The target is a YCII-related domain-containing protein from a Phycisphaerales bacterium.

Target sequence: MKFVILLEKTASPDAFQAVVPDHVAYMDDLHRRGALIAGGPFQDGRGGMVIIEAGDAAAARAIAQADPFIARGVETYSLRTWMVLTPVGPELLTRDGT

Starting nanobody, numbered sequentially along its chain: QVKLQQSGGGLVQPGGSLRLSCAASESVSGVLSKGWYRQAPGNQRELVATILSDGSADYADSVKGRFTISRDNAKNTVYLQMNNLEPGDTAVYYCNLKVRLSPFGAYDYWGQGTQVTVSS

In silico complex, binder last:
């Protein structure tokens, strides 16, 4: 199942930046586990989005809550189950692969 | 460690113009975007303008047609030309450099902030 994690910054820029290396390591770990579909910051600088693969909502919530951004309180999140109706566009696939 | 040094702020009357500059201490590889953000007292930091590595620019609705972002890659500098300034533009302006840290994330470099005050 696919889930959308929407992140919103709640901390000062300095507090947020201190957590970034651990968040990056966590995203790498999700990728190695096959759970990371896509992710990145919004251009407005106020948060980001992470799309994951998980078996159910409880598993998806555990993935979100273990994110260093969320666990250390520098971002809040919402979690929504996402039904992928459209094909994945070539720009997303090409960007991820290049 | 790259440092971003800002200049060009100040006090200006409504309808006036200012040009902000932000110089990086060195050339940086892996830059995803350069931008300007602003923060008024009691508010969150908000996007003003961005320029991507391909040169495409985007602007907040509140500044479209009045502000122009530009860059000089030879000088490692990004600019914000602010025309027809309004009291609502009063804020601390921050330059930003978003740099790819790895395939799994990016890191932001922030300038020290430059006060812009628009008052009669």
């Amino acid at each position: 199942m696919k889930f959308v994690i929407l992140l919103e910054k709640t901390a000062s820029p300095d507090a947020f930046q201190a957590v970034v290396p651990d968040h990056v390591a966590y995203m790498d770990d999700l990728h190695r586990r096959g759970a990371l579909i896509a992710g990145g910051p919004f251009q407005d600088g106020r948060g980001g989005m992470v799309i994951i693969e998980a078996g159910d909502a409880a598993a998806a919530r555990a993935i979100a809550q273990a994110d260093p951004f969320i666990a250390r309180g520098v971002e809040t999140y919402s979690l929504r189950t996402w039904m992928v109706l459209t094909p994945v566009g070539p720009e997303l696939l090409t960007r991820d692969g290049t | 460690q790259v440092k971003l040094q800002q200049s060009g702020g100040g006090l200006v009357q409504p309808g006036g113009s200012l040009r902000l500059s932000c110089a990086a201490s060195e050339s940086v590889s892996g830059v995803l975007s350069k931008g300007w953000y602003r923060q008024a007292p009691g508010n969150q930091r908000e996007l003003v303008a961005t320029i991507l590595s391909d040169g495409s620019a985007d602007y907040a609705d509140s500044v479209k047609g009045r502000f122009t972002i530009s860059r000089d890659n030879a000088k490692n500098t990004v600019y914000l030309q602010m025309n027809n300034l309004e009291p609502g533009d009063t804020a601390v302006y921050y330059c930003n450099l978003k740099v790819r840290l790895s395939p799994f994330g990016a890191y932001d470099y922030w300038g020290q902030g430059t006060q812009v005050t628009v008052s009669s």

The structures and binding effects here are all model predictions, so experiments might tell a different story.

## Step 1: T50L/P103R

We begin with two binder positions: T50 in CDR2 rests against the target's Q43, while P103 in CDR3 has no lasting contact. With T50L/P103R, predicted affinity increases, and the pair becomes the current lead. L50 still rests on Q43, and R103 brushes the target's H31, R95 and D96. A larger nonpolar surface or the arginine's reach could help, but we cannot separate the two.

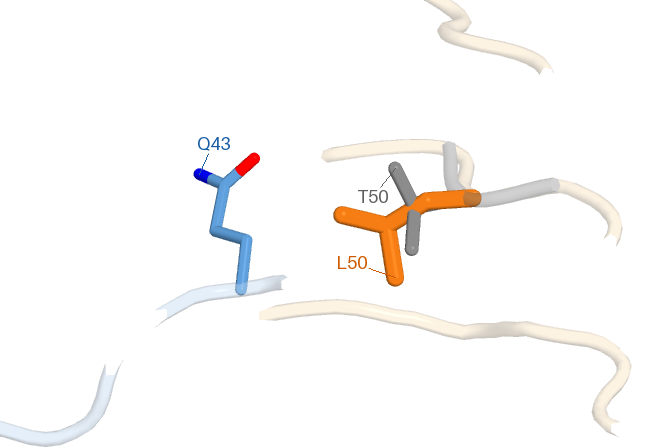
T50L beside the target's Q43, with the old side chain in gray, the new one in orange and target residues in blue. Only one of the repeated predictions is pictured each time, with dashes for its possible hydrogen bonds; only those that persist from model to model count as bonds in the text.

## Step 2: R103L/Y107S

Next, R103L replaces that lightly touching arginine, and Y107S replaces a CDR3 ring lying against the target's helical Q17 and V20. The calculation disfavors the pair, so we leave it behind. L103 makes no stable contact, and S107 hydrogen-bonds to Q17 but loses V20. A small polar group may be a poor exchange for a broad ring, though losing the arginine could also matter.

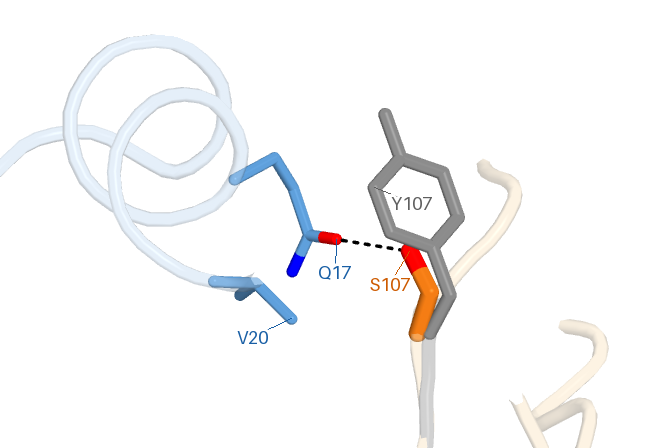
Y107S with the target's Q17 and V20.

## Step 3: F104Y/Y107V/Y109E

This step stays within CDR3. F104 sits against the target's M27, D28, H31 and L36, Y107 covers Q17 and V20, and Y109 has no regular partner. F104Y/Y107V/Y109E is a much poorer predicted binder and is dropped. Y104 keeps its neighbors and adds a hydrogen bond to D28, V107 holds only V20, and E109 grazes Q17. Any of these could be responsible, but the added hydrogen bond does not rescue the combination.

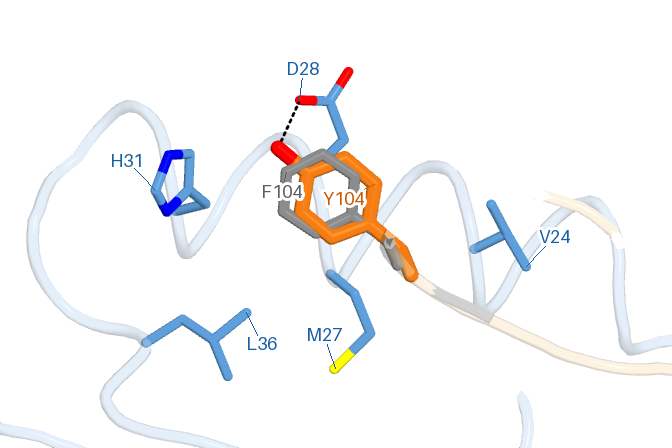
F104Y among the target's V24, M27, D28, H31 and L36.

## Step 4: A57T/D108E

The binder's A57, in CDR2, makes no sustained contact, while D108 in CDR3 forms a backbone hydrogen bond to the target's Q17. A57T/D108E is expected to reduce affinity, and the current lead stands.

T57 stays out of contact, and E108 keeps the hydrogen bond while adding a salt bridge to the target's K9. Elsewhere, binder residues Q44, Y107 and W110 gain contacts with target residues R46, P21 and P13, respectively, but the binder's K98 leaves the target's P41. The interface seems to shift, though the contacts alone do not explain the decline.

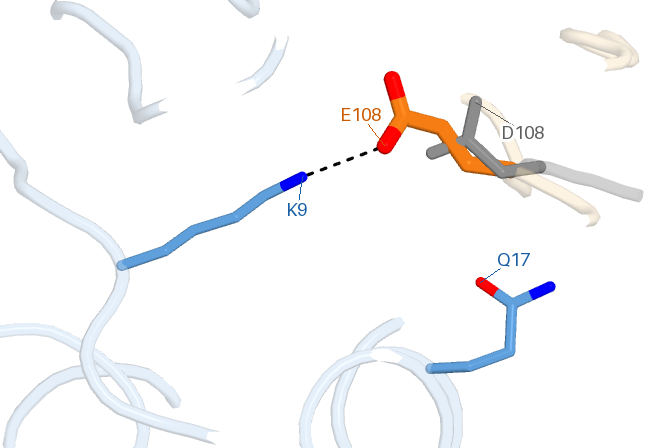
D108E with the target's K9 and Q17.

## Step 5: S102D

S102 in CDR3 only skims the target's V24. When we make S102D, predicted affinity decreases sharply, so serine stays. The aspartate skims V24 too, while in the framework Y37 takes over from L47 against the target's D44, and the binder's Q44 engages R46. One plausible cost is a negative charge beside nonpolar V24, on a helix that also carries the acidic D28.

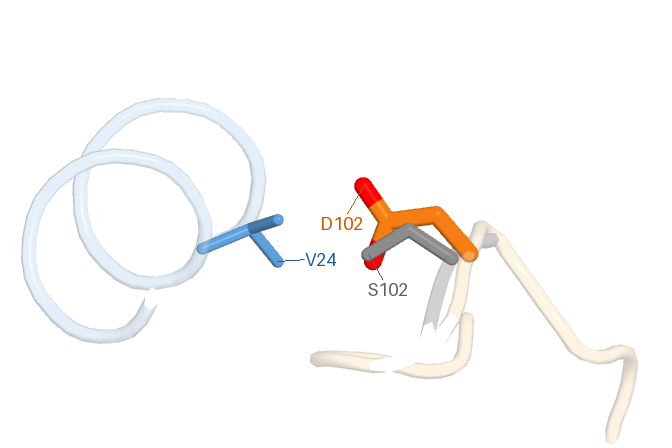
S102D beside the target's V24.

## Step 6: F104H

Now F104H alone alters the binder ring that meets the target's M27, D28, H31 and L36. The calculation strongly disfavors it, and we keep phenylalanine. No reliable bound arrangement emerges, so we have no new contacts to read. Histidine is smaller and more polar, which suggests that this patch needs the nonpolar face of a phenyl ring.

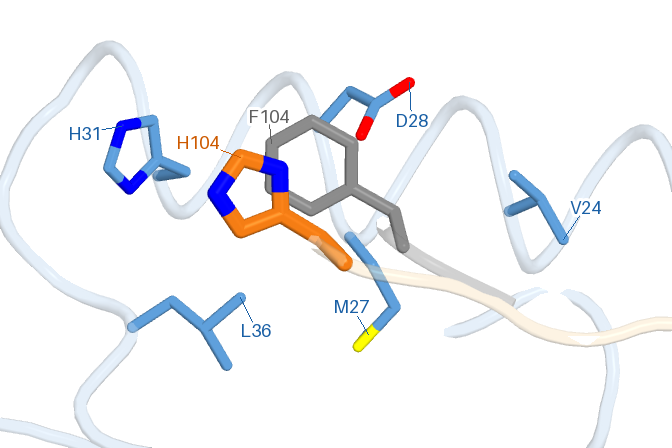
F104H with the target's V24, M27, D28, H31 and L36.

## Step 7: D108Q

D108Q puts a neutral amide at the binder position that has a backbone hydrogen bond to the target's Q17. This is a far poorer predicted binder, and we discard it. The model cannot place it on the target with confidence. The side chain evidently matters even though the contact is a backbone one, perhaps by shaping the loop or by offering negative charge near the target's K9.

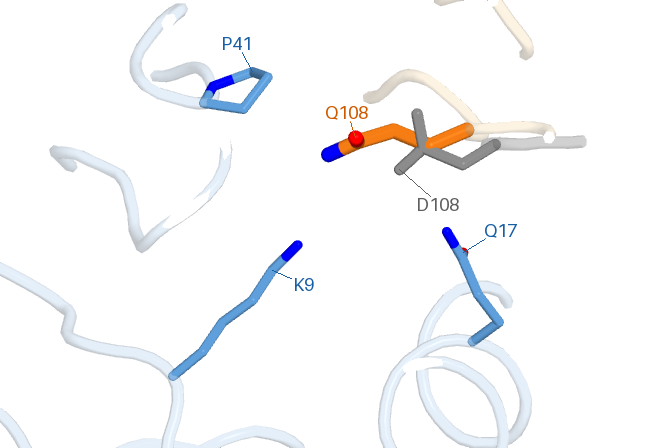
D108Q near the target's K9, Q17 and P41.

## Step 8: F104E/Y107E

F104E/Y107E puts glutamates in place of the binder's rings at the M27 patch and at Q17 and V20. Predicted affinity decreases steeply, and neither mutation is kept. The binding geometry becomes uncertain. Charged groups are costly to take out of water and probably cannot substitute for rings against methionine and valine, especially with the target's D28 nearby.

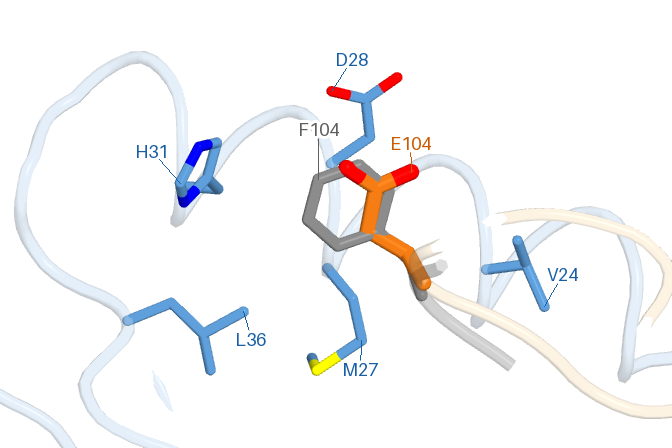
F104E, overlaid on the earlier design's pose, with the target's V24, M27, D28, H31 and L36.

## Step 9: Y107H/D108R

Here we change neighbors: Y107, lying on the target's Q17 and V20, and D108, hydrogen-bonded to Q17. Y107H/D108R is expected to reduce affinity greatly, and we set it aside. The model finds no dependable way to dock it. Reversing the charge near the target's K9 is a reasonable suspect, given step 7, but the smaller, more polar ring may share the blame.

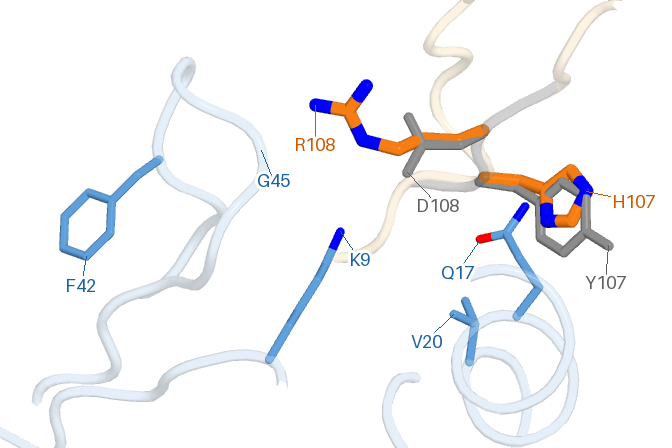
Y107H/D108R, overlaid on the earlier design's pose, with the target's K9, Q17, V20, F42 and G45.

## Step 10: Y109N

Y109N changes a CDR3 tyrosine with no persistent target contact. Predicted affinity is essentially unchanged, and the current lead keeps its tyrosine. Asparagine finds no partner either, so this side chain probably contributes little to the interface.

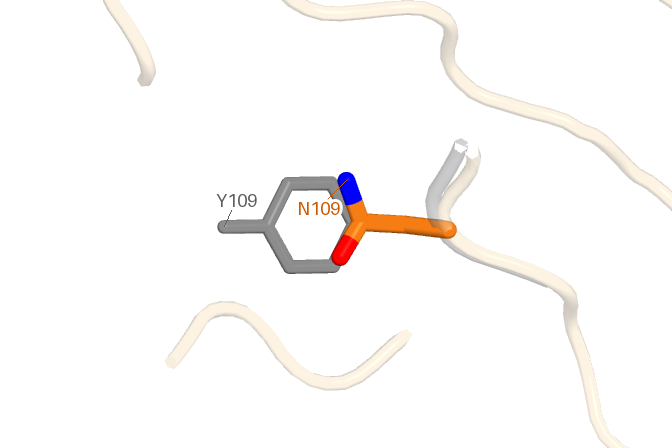
Y109N, with no target residue close enough to draw.

## Step 11: L52A/Y109W

L52A shortens a CDR2 leucine that lightly touches the target's Q43, and Y109W enlarges the noncontacting tyrosine. The result is a poorer predicted binder, which we do not pursue. Neither new residue holds a target contact, although the binder's Y107 now reaches P21. Since position 109 tolerated asparagine, trimming the leucine may be the cost, but tryptophan could bring its own problems.

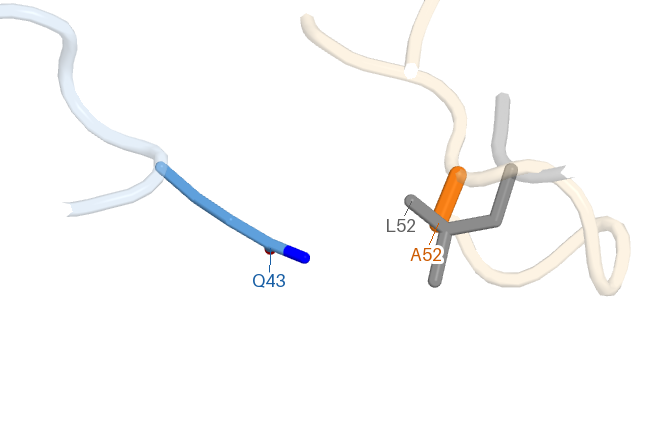
L52A near the target's Q43.

## Step 12: V31I/L101F/Y107W

V31 in CDR1 has no stable contact, L101 in CDR3 leans on the target's V24, and Y107 covers Q17 and V20. V31I/L101F/Y107W is favored by the calculation and becomes the current lead.

I31 remains off the interface. F101 and W107 keep the old contacts and both extend to the target's P21, while the binder's F104 picks up V24. Larger aromatic faces plausibly cover this nonpolar side of the helix more fully, though no single mutation can take the credit.

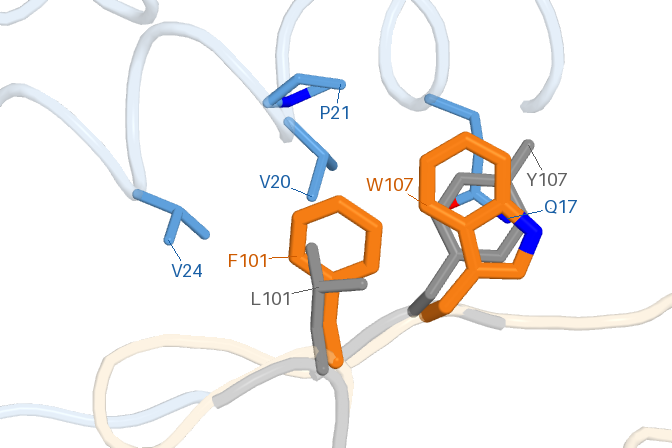
Y107W and L101F against the target's Q17, V20, P21 and V24.

## Step 13: L50N

Back in CDR2, L50N replaces the leucine resting on the target's Q43. The calculation rates the two about equally, so leucine remains. N50 hydrogen-bonds to the backbone of Q43, and the binder's L52 settles against that same residue. Polar and nonpolar contacts appear to be comparable options here.

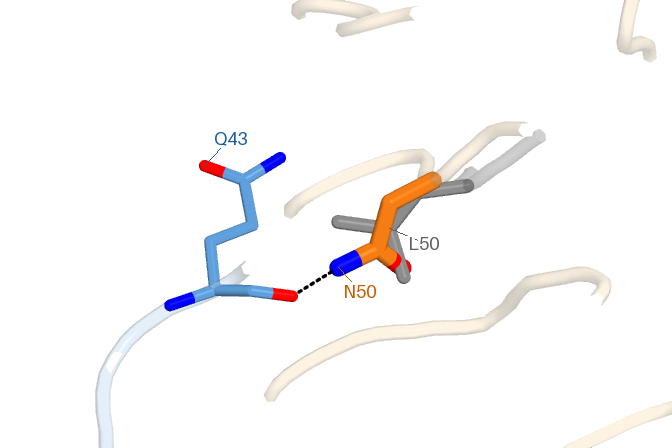
L50N beside the target's Q43.

## Step 14: L50A/F104W/D108A

L50A/F104W/D108A changes the binder's contact with Q43, its ring against V24, M27, D28, H31 and L36, and its hydrogen-bonding partner for Q17. Predicted affinity decreases heavily, and all three mutations are dropped. No trustworthy complex is predicted. Tryptophan may be too bulky and the alanines too small, but positions 104 and 108 have each proved sensitive alone, so we cannot assign the loss.

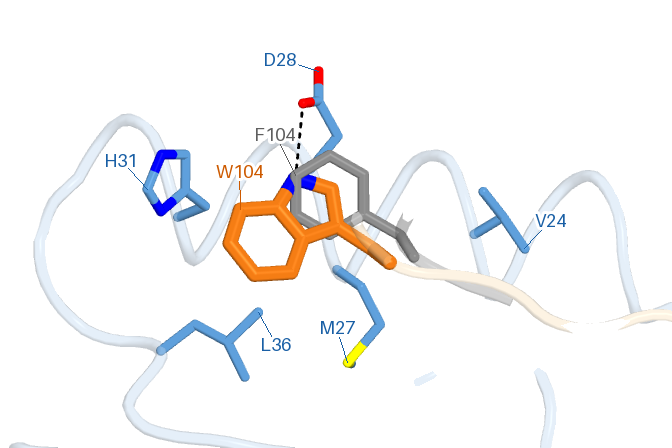
F104W with the target's V24, M27, D28, H31 and L36.

## Step 15: L52I

L52I moves the branch point of a binder side chain that just reaches the target's Q43. Expected affinity stays about level, and we retain leucine. I52 makes the same glancing contact, while the binder's F104 slips off V24. Either aliphatic shape seems adequate here.

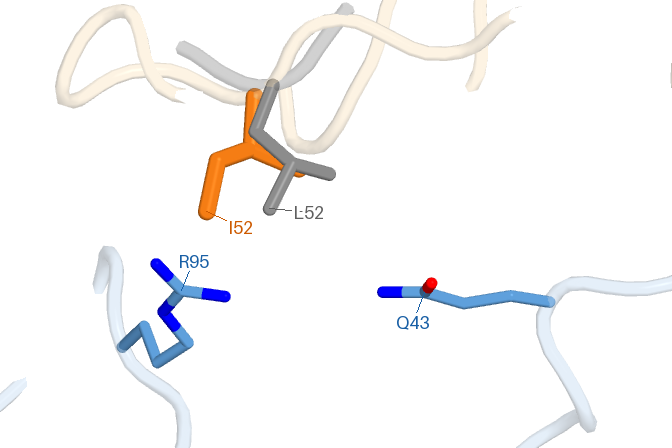
L52I near the target's Q43 and R95.

## Step 16: A57I

A57I enlarges the CDR2 alanine that has no steady partner on the target. This is a better predicted binder, and we carry it forward as the current lead. I57 makes no lasting contact itself, but the binder's L52 now rests on the target's Q43, and its D58 hydrogen-bonds to that glutamine. The effect is probably indirect, with isoleucine helping to position CDR2.

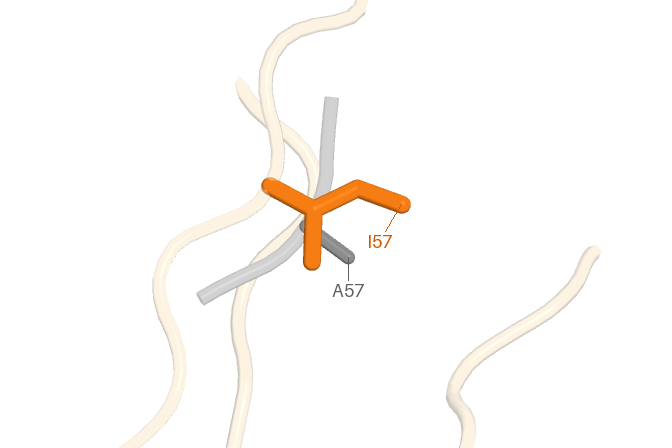
A57I, with no target residue near enough to show.

## Step 17: S29P/S102R

S29 in CDR1 is off the interface, and S102 only grazes the target's V24. S29P/S102R is expected to enhance affinity, so it joins the current lead.

P29 stays out of contact, while R102 lies against V24. The binder's F101 gains V20, and F104 lets go of L36. Arginine offers a long aliphatic stem and a positive charge near an acidic stretch of helix, which would fit the opposite result with aspartate. Proline might also help by stiffening CDR1.

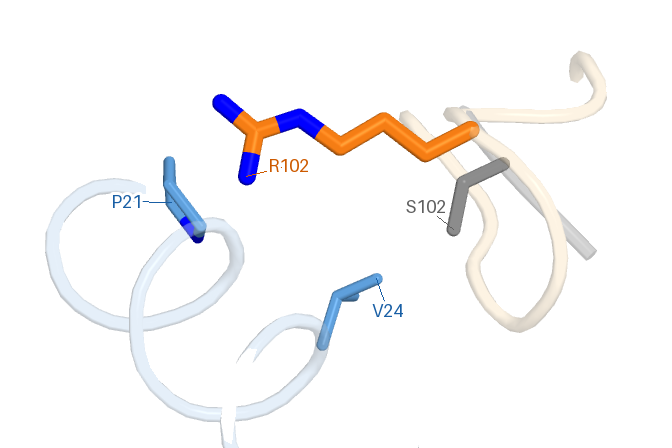
S102R with the target's P21 and V24.

## Step 18: L52F/W107Y

L52F enlarges the leucine now resting on the target's Q43, and W107Y shrinks the ring spanning Q17, V20 and P21. The pair is strongly disfavored by the calculation and is not adopted. F52 still meets Q43, but the hydrogen bond from the binder's D58 disappears. Y107 loses P21, and F101 loses V20. Crowding in CDR2 and thinner coverage of the helix may both contribute.

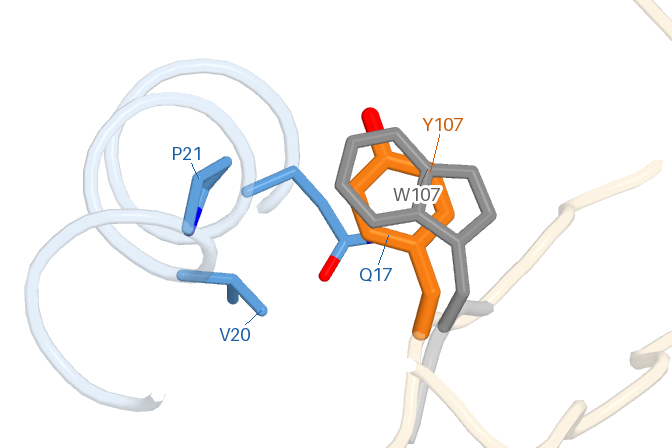
W107Y with the target's Q17, V20 and P21.

## The design and its interface

The best design overall comes from step 17 and carries S29P/V31I/T50L/A57I/L101F/S102R/P103R/Y107W. It is a far better predicted binder than the starting nanobody, with a confidently modelled interface.

Final sequence: QVKLQQSGGGLVQPGGSLRLSCAASESVPGILSKGWYRQAPGNQRELVALILSDGSIDYADSVKGRFTISRDNAKNTVYLQMNNLEPGDTAVYYCNLKVRFRRFGAWDYWGQGTQVTVSS

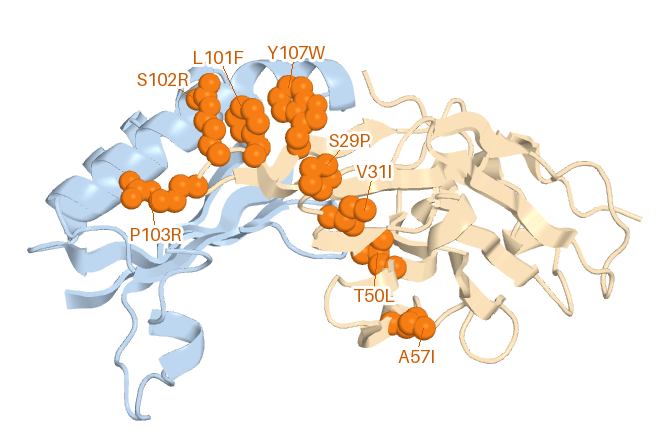
The whole final complex, with the target in pale blue, the binder in pale orange and side chains that differ from the start as orange spheres.

So what does this target want? The predictions favor broad aromatic coverage of its helical surface by CDR3: F101 and W107 around V20 and P21, and phenylalanine specifically at 104, against M27, D28 and H31. They favor a design with arginines alongside, R102 on V24 and R103 in a salt bridge with D28. The binder's D108 holds a backbone hydrogen bond to Q17, and its K98 rests on P41.

At the target's Q43 and D44 loop, the framework's Y37 hydrogen-bonds to the Q43 backbone and L47 lies against D44. Here the predictions favor leucine or asparagine at binder position 50, a medium aliphatic residue at 52, and isoleucine at 57, which seems to help D58 reach Q43.

The calculations argue against aspartate at 102, replacing F104 or D108, and small or charged residues at 107, though several of those mutations appear only in combinations. They also caution us against choosing a variant simply because it adds a hydrogen bond or a salt bridge.